Student: A leucine stands out among the small and charged residues of one helix in our target, aldoketomutase. How does our 88-residue minibinder meet that site?

Target sequence: MPLIHTCYRIFEIERSVKFYEALGFEEVRRAPIRDEAINVFMNMPGDEGDGGPRLELTYNVGRDEPYDIGTGYGHIAITASDLDATLGRLAEQGIAPEKAPYRVREGGSRLCFVRDPDGYRIEIIEKVGPA

Starting binder: SEEEEKEAKRLRRAHGLFYAAMVKRGNPEDLDSEVLQFMAKAAPYIRNEKDLKKFFREFKKFLKKKGKKKLVKLLESLVSENFIKAVQ

In silico complex, binder last:
Amino acid sequence: MPLIHTCYRIFEIERSVKFYEALGFEEVRRAPIRDEAINVFMNMPGDEGDGGPRLELTYNVGRDEPYDIGTGYGHIAITASDLDATLGRLAEQGIAPEKAPYRVREGGSRLCFVRDPDGYRIEIIEKVGPA
Amino acid sequence: SEEEEKEAKRLRRAHGLFYAAMVKRGNPEDLDSEVLQFMAKAAPYIRNEKDLKKFFREFKKFLKKKGKKKLVKLLESLVSENFIKAVQ
């Protein structure tokens, strides 16, 4: 049984959707929860056949303060076929990685960390090669 | 207007392509956090060709002040190459 999704509470819908689209996500659907919230579901191409969308973004109606992520949150990780191009798309939105891409070990993939508009850390690992 | 918004999107794409090229071709040791942030934070202020030219001018000054000689050379090369393509 697969992991279905990670849920992030977001302060603004379109801002977050643009960020995740730059990472290669596509919006699958959005669903209101009564008058209280809107769930936006996003997925990477190729993930749709197993358990549905991997990312749930929840916008809560009426909140006027940004969320506090706290000290214990880590990150999620994704792959990118062209990390430099991905960073270019993020730069269009004024977003830079924490540092320039680097390798943890010799021969390993390049990676970097970015923060989404609400502060959630995303690890982007370059995976060059055949699909 | 719709036309102004289309131009802004085209020029922000040009800026993003420039950013990607700097990260791809630039010396990693020179691409520290303040260099990366300088480039990325410019995007909201780029709405027309004049804004993009101003960004290149100010970024070049910034790199020179920080002693980033190799990045200055790369910037000059990329502006000649990518600006023409992105604007057309």

Tutor: Every structure and binding effect we discuss is computed, not measured. On binder helix 1, Y19 rests against target L87 and A91, V23 meets target P101, and K24 meets target D84. On helix 2, L36 lies against target K99 and A100, A40 against target G94, I95 and A96, and A43 against target E92. The template is the best design so far, and residues belong to the binder unless marked as the target's.

Student: The first trial is R12F+K24Q, on helix 1. R12 grazes target E92, and K24 lies against target D84. What happens?

Tutor: Predicted binding is greatly reduced, with no reliable placement of the binder. Both mutations remove a positive charge near an acidic target residue, which may cost attraction, but their effects cannot be separated.

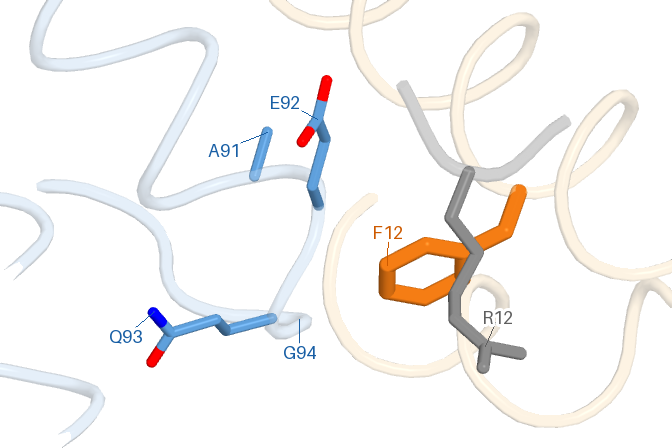
R12F near target A91, E92, Q93 and G94, with the old side chain gray, the new one orange and target residues blue. These views use one predicted model apiece and draw its polar contacts as dashes; a bond that most other predictions lack is treated as absent in the text.

Student: What about K60E, on helix 3, where the lysine has no lasting contact with the target?

Tutor: Predicted binding is essentially unchanged, and the template stays. The glutamate makes no stable contact either, probably explaining why the charge reversal is tolerated.

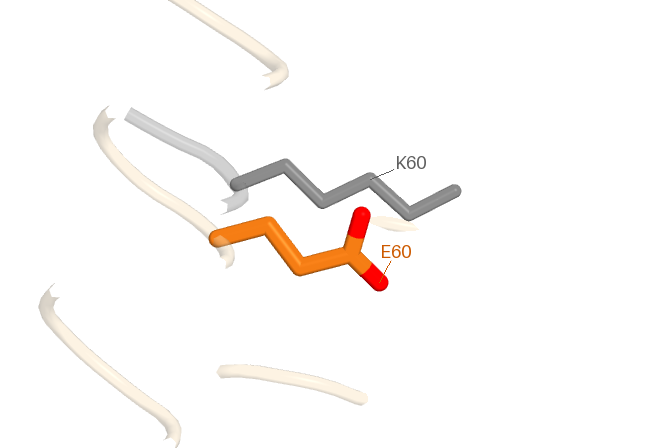
K60E, with no target residue close enough to draw.

Student: L36 sits against K99 and A100 of the target loop. How does L36Y fare?

Tutor: It is predicted to weaken binding sharply, and the bound arrangement becomes uncertain. Tyrosine's rigid ring and polar hydroxyl may fit poorly where leucine offers a compact, nonpolar surface.

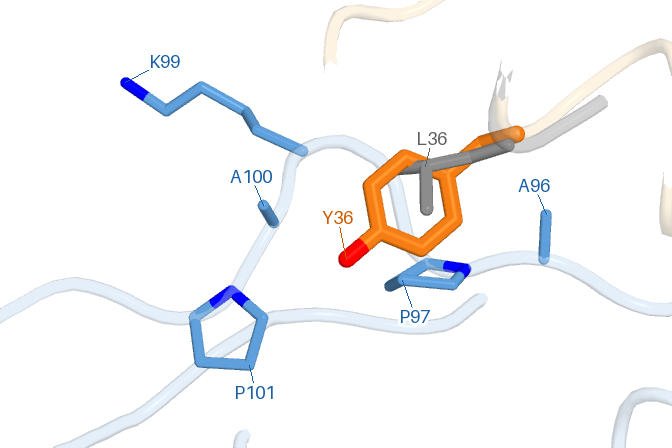
L36Y overlaid on the template's pose, near target K99, A100 and P101.

Student: Q37M+A40R changes helix 2. Q37 brushes target A96 and P97, while A40 nestles against target G94, I95 and A96. What follows?

Tutor: A large loss in predicted binding, with no trustworthy contacts to inspect. Arginine may be too long for the space alanine occupies, although the methionine could contribute too.

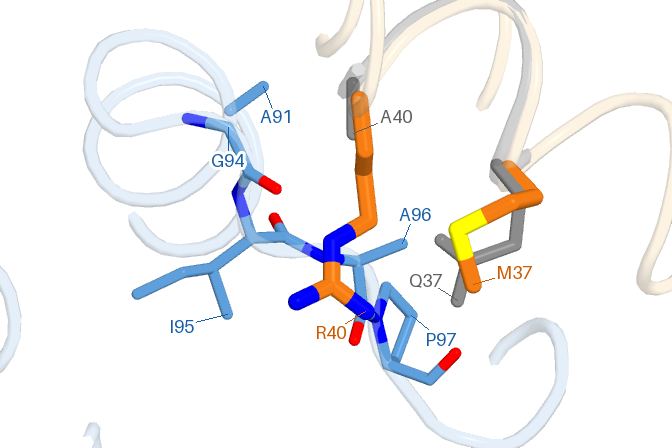
Q37M+A40R overlaid on the template's pose, near target G94, I95, A96 and P97.

Student: And A40Q alone, facing that same stretch of loop?

Tutor: Predicted binding is again greatly reduced, and no clear pose emerges. This isolates position 40. Its methyl group probably lets the helix approach the target backbone closely, whereas glutamine needs room and hydrogen-bond partners.

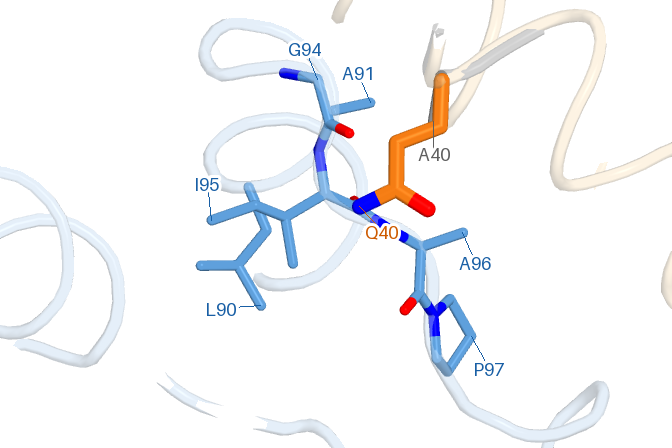
A40Q overlaid on the template's pose, near target G94, I95 and A96.

Student: On helix 1, A20 lightly touches target D84, A85 and G88, and K24 also meets that aspartate. What does A20K+K24N do?

Tutor: The pair is predicted to weaken binding severely, leaving the binder's position unresolved. Lysine at 20 might crowd the target helix, and asparagine at 24 gives up a charge; either could matter.

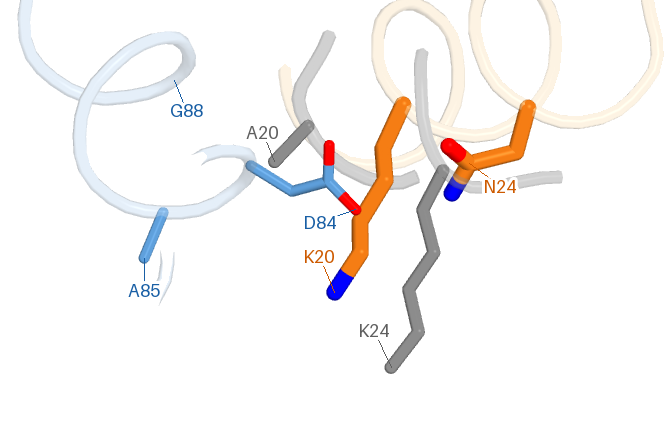
A20K+K24N beside target D84, A85 and G88.

Student: Suppose only that lightly touching alanine changes, as in A20Y?

Tutor: Predicted binding falls steeply here too. There is no dependable pose, but crowding is plausible: an alanine opposite target alanine and glycine allows two helices to sit closer than an aromatic ring would.

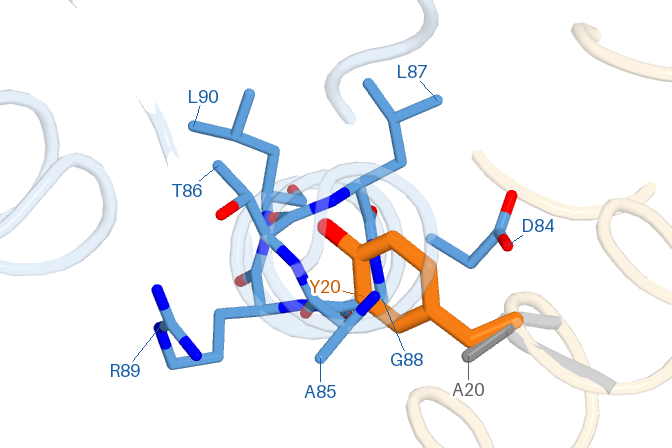
A20Y overlaid on the template's pose, along target residues D84 to L90.

Student: Next is Y19A+L31M. Y19 covers target L87 and A91, and L31, in a binder loop, skims target A100.

Tutor: Predicted binding is much reduced, without a convincing bound arrangement. Losing the ring likely removes useful hydrophobic packing, though the loop mutation may share responsibility.

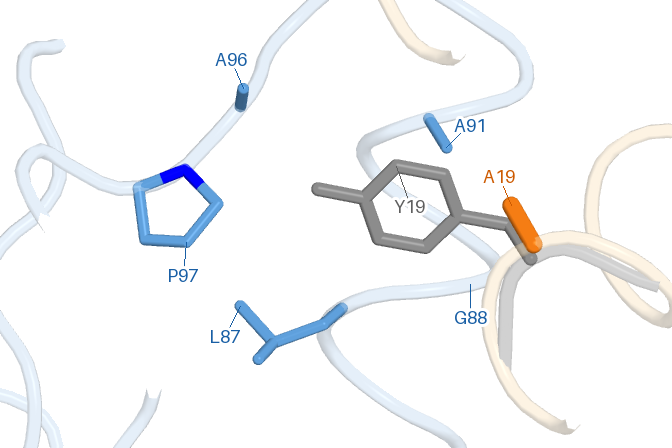
Y19A overlaid on the template's pose, near target L87, G88 and A91.

Student: How about M22F+R57K, on helices 1 and 3? Neither original residue consistently reaches the target.

Tutor: Predicted binding stays about level, so neither is kept. The new side chains also stay off the target. A20 now settles against target D84 and L31 against target A100, without an evident benefit.

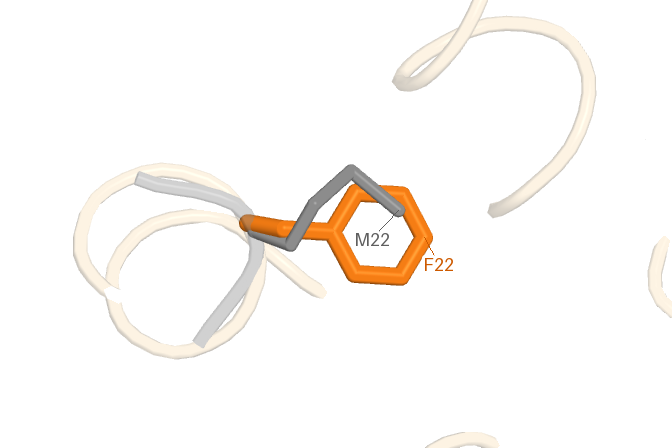
M22F, with no target residue within drawing range.

Student: Q37 only brushes target A96 and P97. What comes of Q37W?

Tutor: It is predicted to weaken binding drastically, and the binder cannot be placed with confidence. A light contact need not mean spare room; the bulky indole may obstruct the target loop.

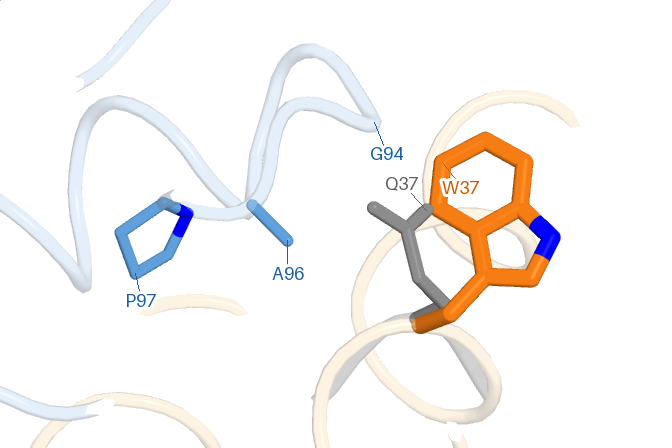
Q37W overlaid on the template's pose, near target G94, A96 and P97.

Student: K24S+Q37R replaces that same glutamine and the lysine beside target D84. What is the result?

Tutor: Predicted binding is reduced. S24 touches target D84 and hydrogen-bonds to it, while R37 grazes target A96. The hydrogen bond may not repay the lost charge, or arginine may suit the loop poorly.

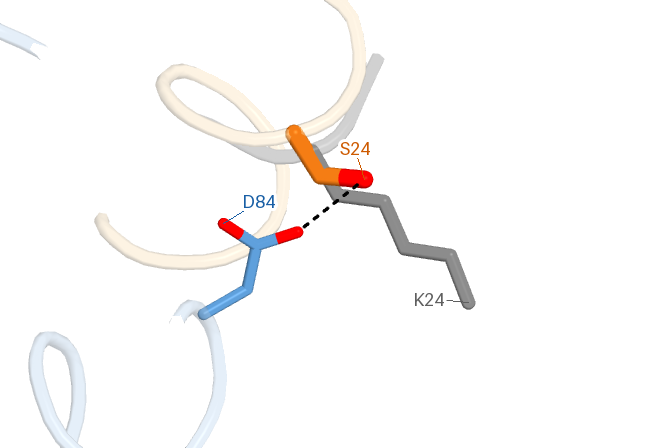
K24S beside target D84.

Student: Then comes L11M+S80G, on helices 1 and 4, where neither residue has a steady target partner.

Tutor: Predicted binding is improved, and this becomes the template. Neither M11 nor G80 holds a contact with the target, so the contacts do not explain the gain, and neither mutation can take sole credit.

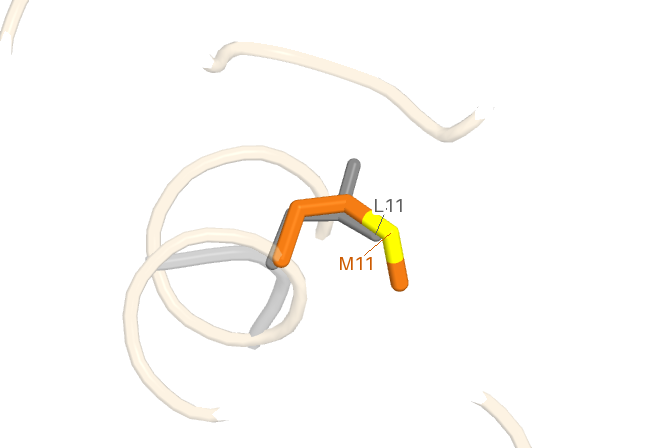
L11M, with no target residue near enough to show.

Student: On this template, what does L36E do to the leucine's contact with target K99 and A100?

Tutor: Predicted binding is greatly reduced, and no credible pose shows a salt bridge to that lysine. With tyrosine also disfavored, the position seems to need leucine's shape and nonpolar character.

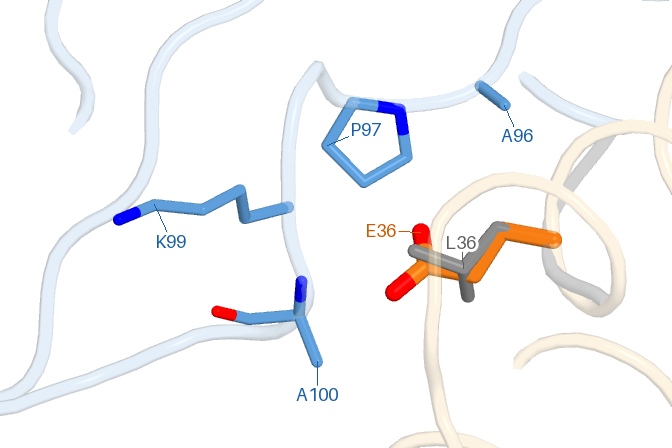
L36E overlaid on the template's pose, near target A96, P97, K99 and A100.

Student: Y19W+Q37H alters the ring over target L87 and A91, plus the glutamine now grazing just target A96. How does it compare?

Tutor: Binding is predicted to be far weaker, with the docking uncertain. Tryptophan may be too wide for tyrosine's place, but every variant tried at 37 also loses ground, so histidine remains a suspect.

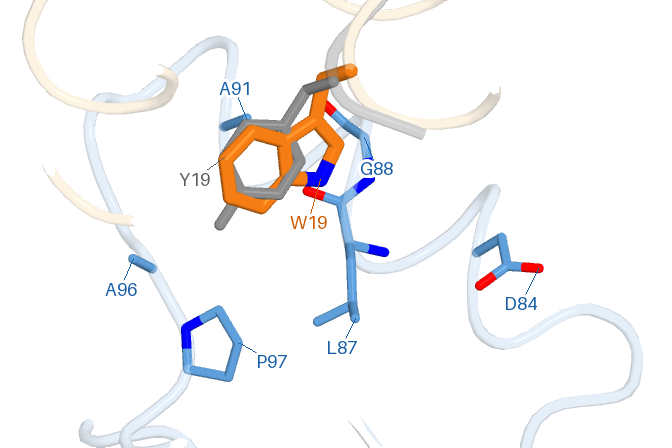
Y19W near target L87, G88, A91 and P97.

Student: What about R12A, trimming the arginine that just reaches target E92?

Tutor: That is predicted to weaken binding. A12 still has a marginal contact with target E92, but A43 loses its packing there. The positive charge may help hold this end of the interface together.

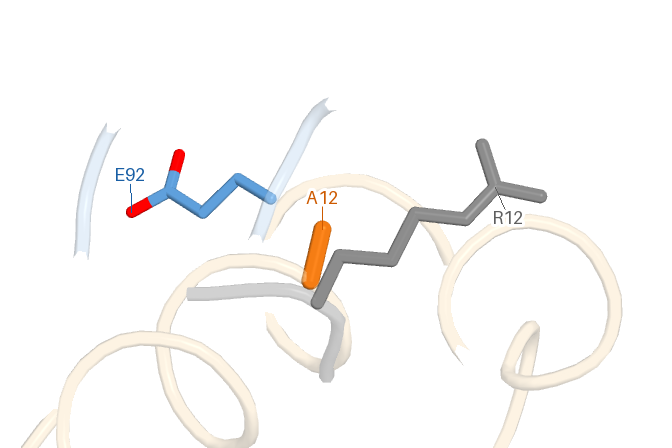
R12A beside target E92.

Student: L52, on helix 3, makes no regular contact with the target. Does L52F change anything?

Tutor: It is predicted to strengthen binding, and joins L11M+S80G in the template. F52 stays off the target, but Y19 gains contact with target G88. Perhaps the larger side chain adjusts the binder's own packing and so the seating of helix 1.

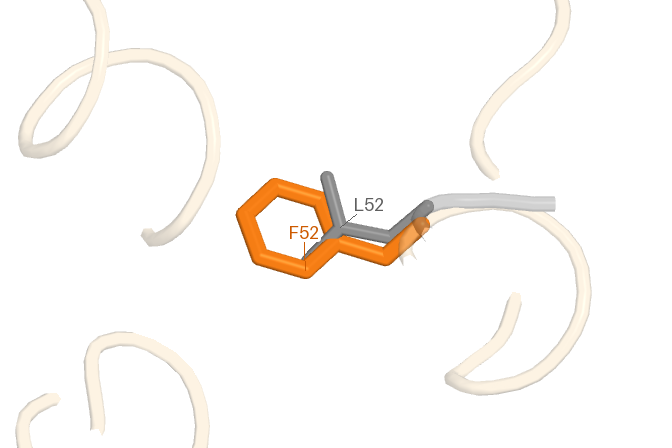
L52F, with no target residue close enough to appear.

Student: R12K+P28S changes two glancing contacts, R12 with target E92 and the binder loop's P28 with target A100. What happens?

Tutor: There is little change in predicted binding, and the template stands. K12 still grazes target E92, while S28 has no stable contact. Since lysine is tolerated here and alanine is not, charge plausibly matters at 12.

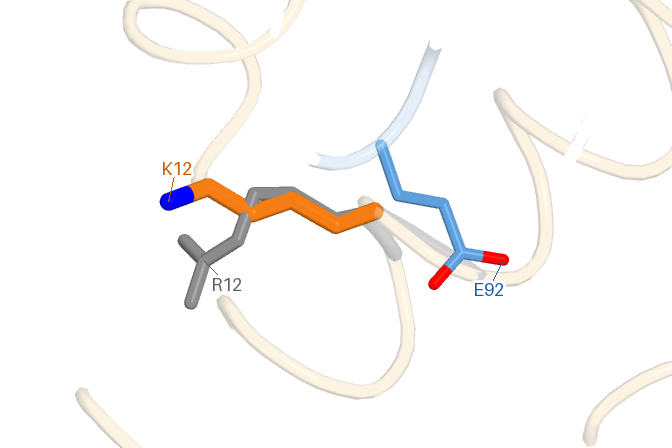
R12K beside target E92.

Student: And V23L, where the helix 1 valine rests on target P101?

Tutor: Predicted binding is about the same, so valine stays. L23 lies against target D84 and L87 instead, and K24 loses its contact with target D84. The gains and losses may cancel.

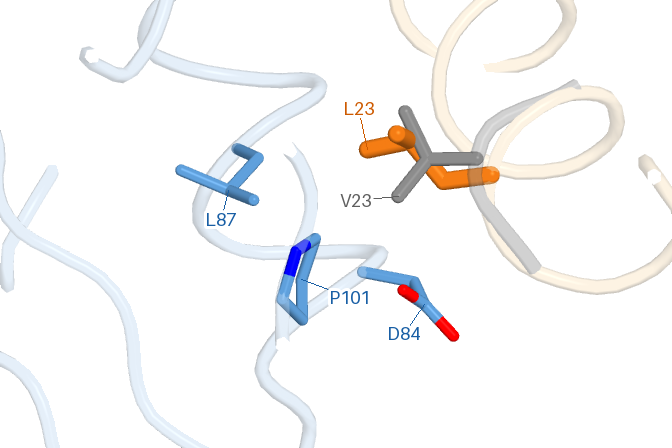
V23L among target D84, L87 and P101.

Student: What does L31H do, at the loop leucine that skims target A100?

Tutor: It greatly reduces predicted binding. H31 sits more firmly against target A100 and L36 gains target P97, but Y19 loses target G88, and A20 loses the contact it has with target D84 in this template. The binder may tilt toward the target loop at the expense of the target helix.

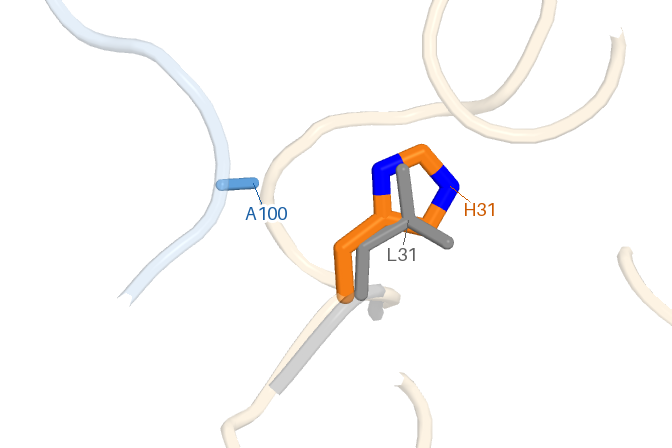
L31H beside target A100.

Student: Which design comes out best overall?

Tutor: The one carrying L11M+L52F+S80G. Its predicted binding is greatly improved over the start, and its interface is modelled with confidence, although none of these mutations steadily contacts the target.

Final binder: SEEEEKEAKRMRRAHGLFYAAMVKRGNPEDLDSEVLQFMAKAAPYIRNEKDFKKFFREFKKFLKKKGKKKLVKLLESLVGENFIKAVQ

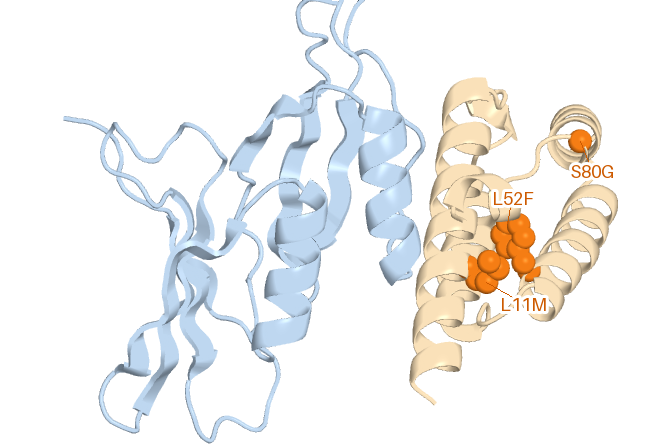
The final complex, with the target pale blue, the binder pale orange and side chains that differ from the start as orange spheres.

Student: So what does this target want from a binder?

Tutor: The predictions favor a close fit to both its helix and the following loop. Against the helix, they favor tyrosine at 19 over target L87, G88 and A91, with a small alanine at 20 and lysine at 24 by target D84, though 19 and 24 are only changed in pairs. Near target E92, they favor keeping A43's contact and a positive side chain at 12.

Against the loop, they favor leucine at 36 by target K99 and A100, and alanine at 40 by target G94, I95 and A96. Position 23 accepts valine, which meets target P101, or leucine. They disfavor larger residues at 20 and 40, tyrosine or glutamate at 36, tryptophan at 37 and histidine at 31. The predicted gains come from preserving this compact face and varying positions away from it.